How do you grip a protein surface that sets charged side chains right beside a patch of leucine, tyrosine and threonine? Charges give up favorable contact with water when they are covered, while nonpolar groups benefit from being buried. That was the problem posed by this site on a bacterial DUF3795 domain-containing protein.

The target sequence: MQPVLSRCGYRCDLCLAYKPNVEKTPANQQILSDGWFKYFGFRIEAANIVCDGCMGDHLKLIDLACPVRPCVIEKGLQTCAACDEYVCEKLKERMVIFEEVKQRMRNDIPEDDYYYLIQPYENKRRLNYYKLTGEIIK

The starting design, a 68-residue minibinder: NPARNARIRRIRAILRRIFPFLLEISDYLEFYLKHEGPDDPEARAAYDFVQRQLAFNRDIYQRLKRQL

The two are predicted to dock like this:
Amino acid sequence: MQPVLSRCGYRCDLCLAYKPNVEKTPANQQILSDGWFKYFGFRIEAANIVCDGCMGDHLKLIDLACPVRPCVIEKGLQTCAACDEYVCEKLKERMVIFEEVKQRMRNDIPEDDYYYLIQPYENKRRLNYYKLTGEIIK
Amino acid sequence: NPARNARIRRIRAILRRIFPFLLEISDYLEFYLKHEGPDDPEARAAYDFVQRQLAFNRDIYQRLKRQL
């Protein structure tokens, strides 16, 4: 699968909720339901966890209240990396920083939890790398 | 000139390997300045230096792209 960098810098292709990933391993929907509650404090029923991706057609998205996607589209931008107001308050509301998650949890983060629940959403480093190179960091 | 272009692509590949390290340093300094030492002038100076290094190397990376 080709890398998919979302408008806010998430890696949709790594997200277990992305429709191709759900179709490949449906059991991962429960991992997300529990993990999003554990790390981010919201719960979506596992059977409802499917997403078409931020860059694709907008038929089904997980984050219906996202302030970033409509802003980026209105400005005619592909991602926040191209915005003159880069790292605005809207983007900050959707940023996931591993060190801040660790601090909030007051505990080490299990390796599998990092790869399934944190890494796909580490948007700051991916947007910064994209700004520097025009490439999506792996 | 194929040999020249191959050398330019190699340099650009090296820069792509360097950027993640500079970004990691930037992220650690930003975290430290936010949470541990907001009034630390040496950390602030180091952060500003890393930003200048990122900008300088990005300029090289983009200039080399235009040579292809």

Every structure and every effect on binding described here was computed, and none was measured in an experiment.

In the starting model, the binder's first helix laid F19, P20 and L23 against the patch around target Y129. Further along, binder D27 and E30 formed salt bridges with target K124, and binder K34 paired with target E100. The second helix brought R58, Y61 and Q62 up to the region of target L132 and T133. A script chose the mutations, applying each round to the best design so far, the working design.

## Round 1

With N5->D + I25->R + F31->V, the modelled interface improved, and all three mutations were carried forward. Only position 31 touched the target steadily. Its phenylalanine had rested against target E99, E100 and Q103, and the smaller valine stayed against the glutamates. Binder D27 gained contact with target I97 and binder R16 a salt bridge to target E135, while binder P20 left target I137. Less bulk may have let the helix settle, but valine cannot be given sole credit.

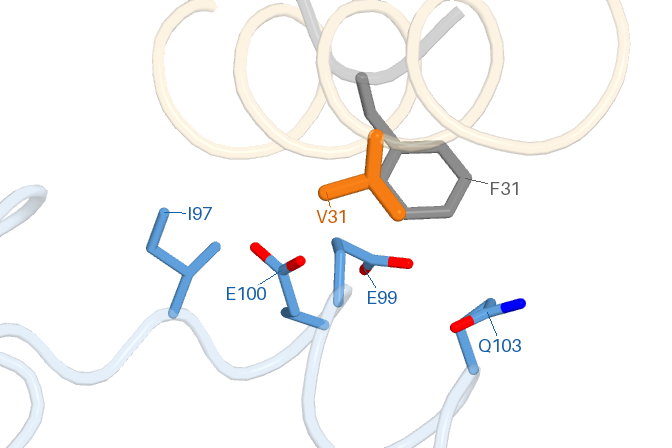
F31->V, with the old side chain in gray, the new one in orange, and target I97, E99, E100 and Q103 in blue. Only one of the repeated predictions is pictured each time, with dashes for its possible hydrogen bonds; only those that persist from model to model count as bonds in the text.

## Round 2

R12->M + V31->F + E36->G made the modelled interface deteriorate, and the set was dropped. The restored phenylalanine only grazed target Q103, as binder E36 had done before becoming glycine. Binder D27 and Y28 came away from target I97 and E99, respectively. This fitted a preference for a compact residue at 31, although glycine, which tends to loosen helices, could also have contributed.

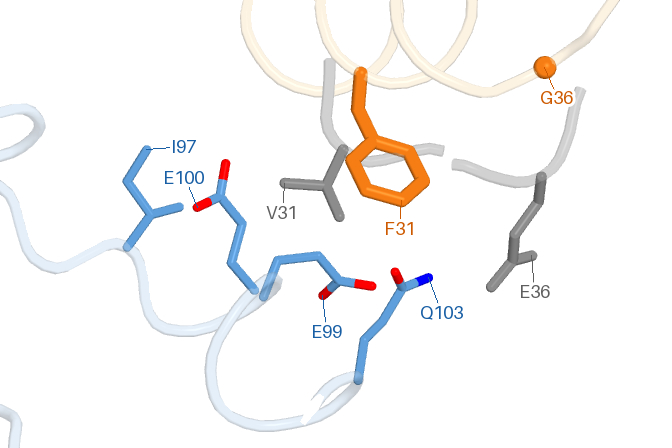
V31->F + E36->G beside target I97, E99, E100 and Q103.

## Round 3

E42->A improved the modelled interface and joined the working design. At this position in the second helix, neither residue had a lasting contact with the target, and binder R16 actually lost its salt bridge to target E135. Alanine generally favors helices, but the contacts did not explain the gain.

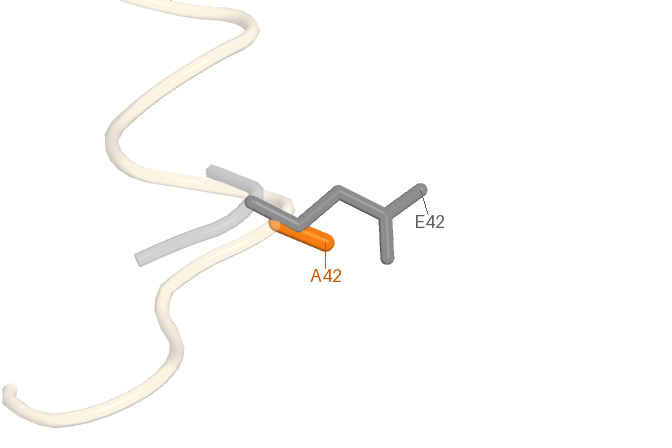
E42->A, with no target residue near enough to draw.

## Round 4

Nearby, R44->Q left the modelled interface essentially unchanged and was not kept. Neither side chain engaged the target, so this positive charge seemed to matter little.

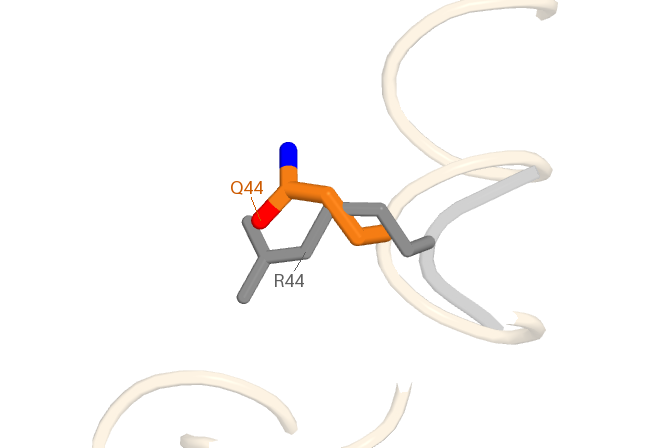
R44->Q, with no target residue close enough to appear.

## Round 5

After R16->Q, the modelled interface held level, and the working design retained arginine. Both versions of this first-helix residue made a backbone hydrogen bond with target Y129, which may be why removing the charge was tolerated.

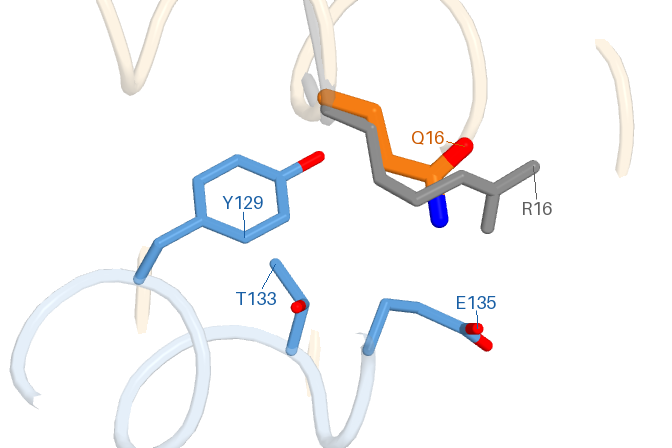
R16->Q near target Y129, T133 and E135.

## Round 6

With R58->M, the modelled interface deteriorated, so arginine stayed. Methionine lay against target L132 as arginine had, and binder R16 even regained its salt bridge to target E135. The contacts offered no clear reason for the loss.

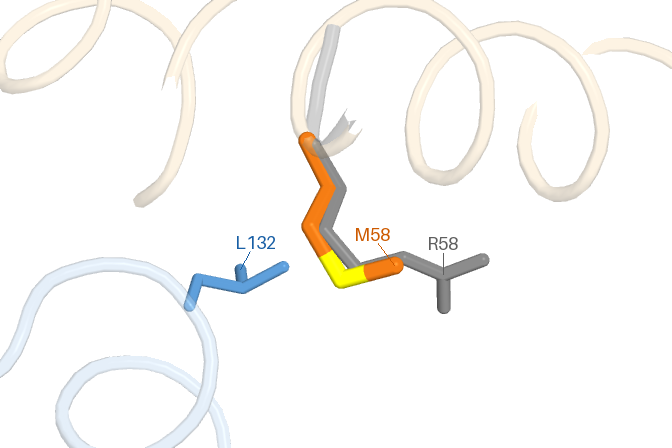
R58->M next to target L132.

## Round 7

D27->Y caused the modelled interface to deteriorate sharply and was discarded. The aspartate had touched target I97 while pairing with target K124, whereas the variant could not be placed reliably on the target. Tyrosine removed the negative charge and added a large ring, and either could have been responsible.

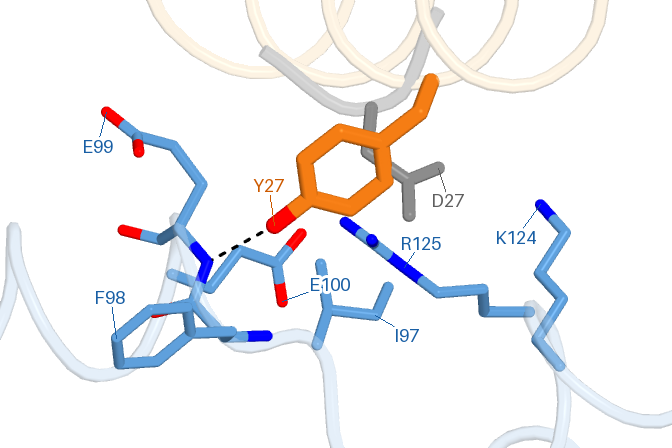
D27->Y among target residues including I97, E99, K124 and R125.

## Round 8

When F19->W was tried, the modelled interface deteriorated severely. Phenylalanine had nestled against target Y129, L132 and T133, but tryptophan yielded no trustworthy bound arrangement. Its larger ring system may not have fitted there, and the working design kept F19.

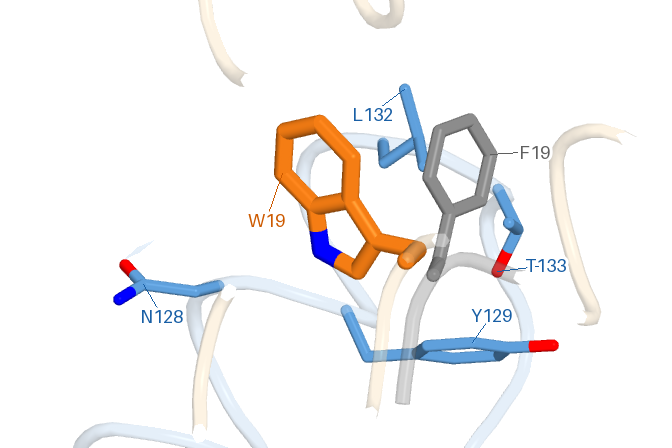
F19->W with target N128, Y129, L132 and T133.

## Round 9

Y61->L brought a large deterioration in the modelled interface and was set aside. Leucine still touched target T133, as tyrosine had, but neighboring binder Q62 lost its hydrogen bond to the backbone of target L132. Perhaps the flat aromatic ring positioned the second helix in a way that a branched side chain could not.

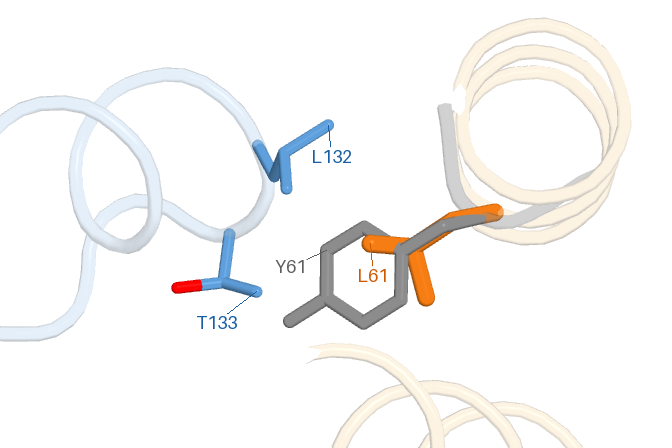
Y61->L beside target L132 and T133.

## Round 10

Under F19->Y + E24->Y + Y61->N, the modelled interface deteriorated greatly, and none was retained. No dependable complex emerged. Binder E24 had lacked a stable partner, whereas F19 and Y61 had both met the patch around target T133. Making those two more polar was a plausible cause, though the effects could not be separated.

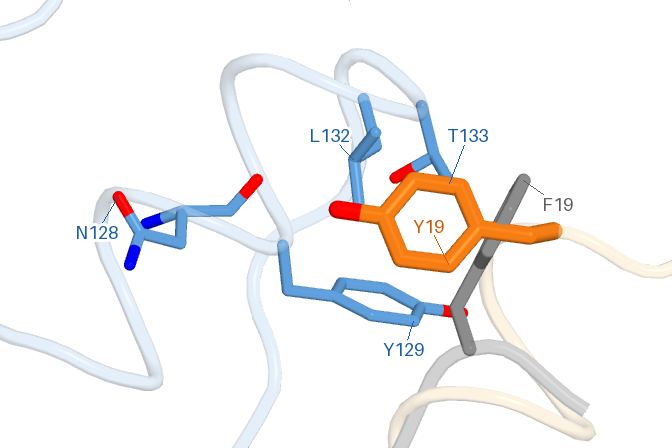
F19->Y, with the variant overlaid on the earlier design's pose, near target N128, Y129, L132 and T133.

## Round 11

Next came F19->I, and the modelled interface deteriorated steeply. Isoleucine held on to target Y129 but no longer reached L132 or T133. Being hydrophobic was apparently not enough without the length and flat face of phenylalanine, which stayed in place.

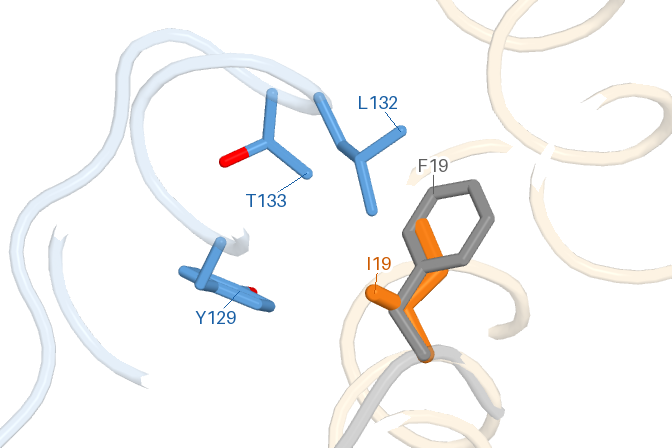
F19->I facing target Y129, L132 and T133.

## Round 12

With P20->Q, the modelled interface improved, and this variant became the working design. Both residues leaned on target Y129, so no new partner accounted for the gain. Proline lacks the backbone NH needed for helical hydrogen bonding, and replacing it may have relaxed the first helix right beside binder F19.

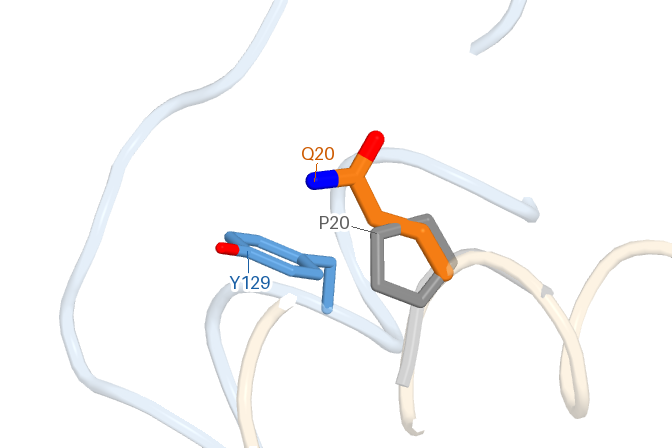
P20->Q alongside target Y129.

## Round 13

F19->H + E24->Q + K34->R made the modelled interface deteriorate heavily, and the set was rejected. Arginine preserved the salt bridge to target E100, and position 24 still had no regular partner. Histidine touched target L132 but lost Y129 and T133, while binder Y61 gained contact with L132 and binder L23 lost it. The smaller, more polar ring was the likeliest culprit, though it was not tested alone.

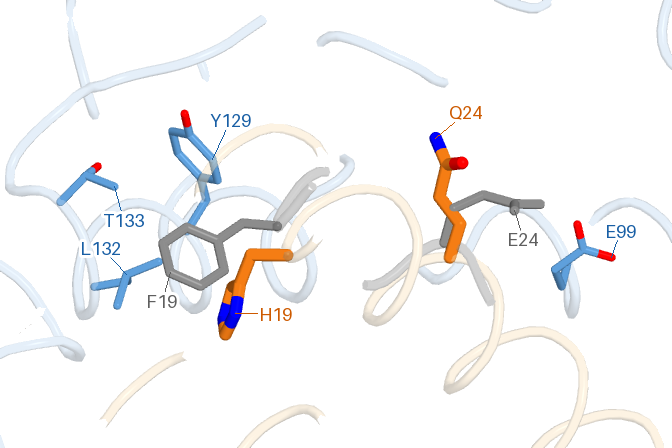
F19->H + E24->Q with target E99, Y129, L132 and T133.

## Round 14

Following Q20->V + L23->Y + V31->K, the modelled interface deteriorated drastically, and the working design stood. The variant had no convincing placement. Binder L23 had fitted against target N128, Y129 and L132, where tyrosine might have been too bulky. But valine is a poorer helix former than glutamine, and lysine added length and charge near target E99 and E100, so the cause remained open.

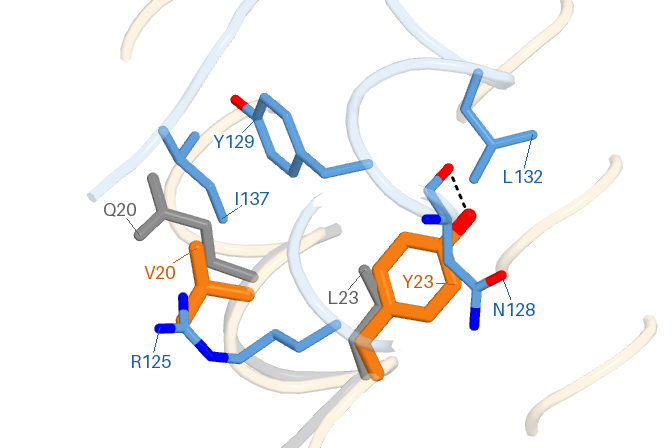
Q20->V + L23->Y near target R125, N128, Y129, L132 and I137.

## Round 15

D27->V produced a major deterioration in the modelled interface and was not adopted. Valine could not form the salt bridge to target K124 and merely brushed I97 and E99. Binder H35 also lost its hydrogen bond to target E100, and binder V31 left target Q103. Since valine is close to aspartate in size, this pointed toward the importance of the charge.

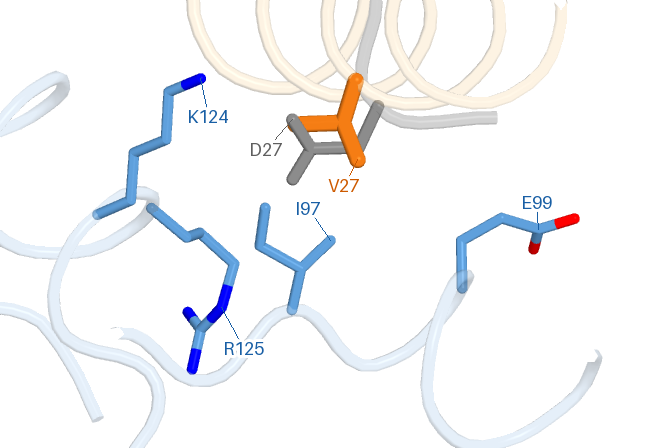
D27->V beside target I97, E99, K124 and R125.

## Round 16

With R16->S, the modelled interface deteriorated, and arginine was kept. By now, binder R16 lay against target Y129 and T133. Serine touched Y129 and hydrogen-bonded to it, but fell short of T133. The new bond apparently did not make up for the shorter reach.

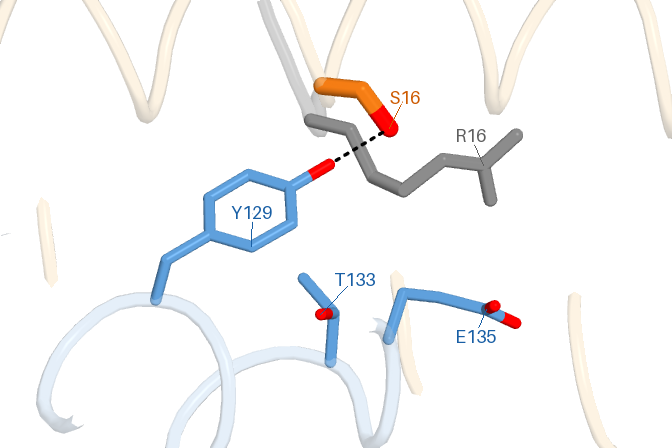
R16->S with target Y129, T133 and E135.

## Round 17

At the same position, R16->Y made the modelled interface deteriorate sharply and was dropped. Tyrosine stayed against target Y129 but exchanged T133 for I137. Taken with the glutamine and serine results, this suggested that a long, flexible, polar side chain suited the position better than a short one or a rigid ring.

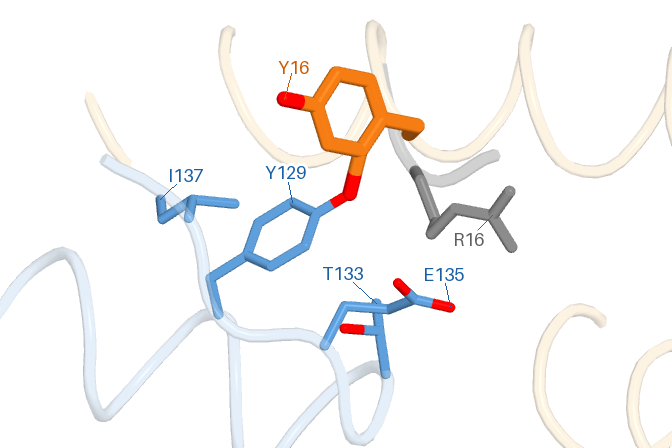
R16->Y among target Y129, T133, E135 and I137.

## Round 18

Q62->M made no appreciable difference to the modelled interface, so glutamine remained. Methionine gave up the hydrogen bond to the backbone of target L132 and only skimmed that residue. Meanwhile, binder R58 gained a hydrogen bond to the backbone of target K131, and binder H35 settled against target E100, possibly offsetting the loss.

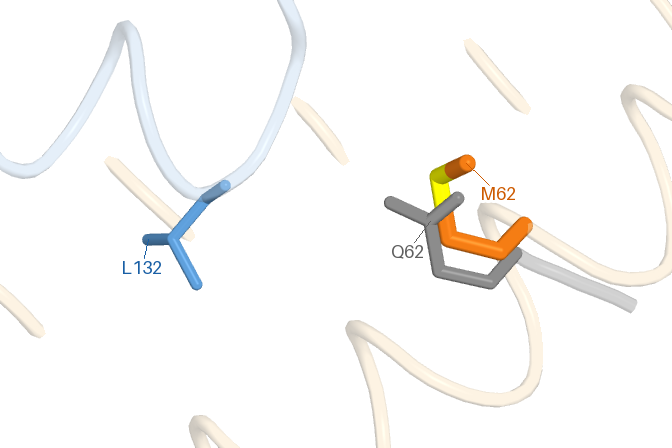
Q62->M next to target L132.

## Round 19

After D27->K, the modelled interface deteriorated severely, and aspartate was retained. No reliable bound structure was found. Reversing the charge removed a salt-bridge partner of target K124 and presumably put repulsion in its place.

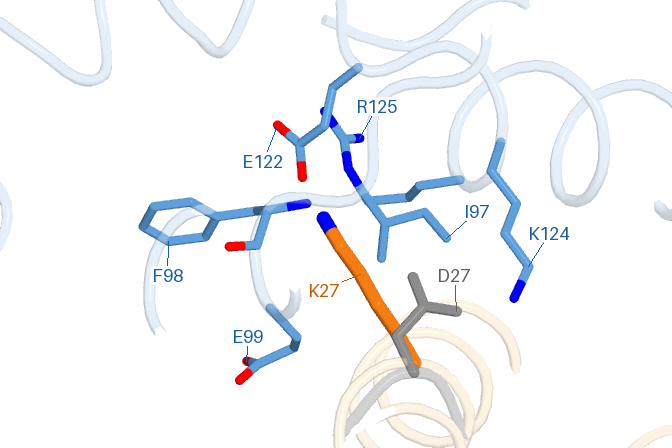
D27->K, with the variant overlaid on the earlier design's pose, near target residues including I97, K124 and R125.

## What the predictions favored

The best design overall carried N5->D + P20->Q + I25->R + F31->V + E42->A. Its modelled interface was greatly improved over the start and was predicted with confidence.

The final sequence: NPARDARIRRIRAILRRIFQFLLERSDYLEVYLKHEGPDDPAARAAYDFVQRQLAFNRDIYQRLKRQL

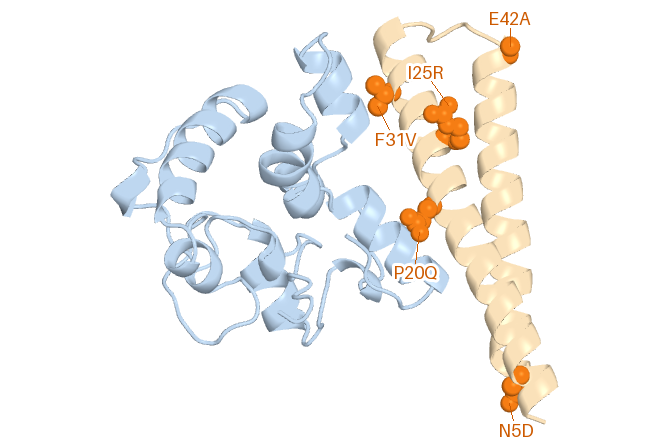
The whole final complex, with the target in pale blue, the binder in pale orange, and side chains that differ from the start as orange spheres.

So what did this target want from a binder? At the patch formed by target Y129, L132 and T133, the predictions favored phenylalanine at binder position 19, alongside L23, which was never changed alone. Around them, they preferred a long, flexible, polar residue at 16, glutamine over proline at 20, arginine over methionine at 58, and tyrosine over leucine at 61. Position 62 accepted glutamine or methionine.

At the charged end, they favored aspartate at binder position 27, joining E30 against target K124. Binder K34 and H35 met target E100, with a compact valine nearby at 31, although their individual contributions were not isolated. Away from the interface, alanine was preferred to glutamate at 42.

For predicted binding, the changes most clearly to avoid were enlarging or removing the ring at 19, giving up the negative charge at 27, putting tyrosine at 16, and trading the tyrosine at 61 for leucine.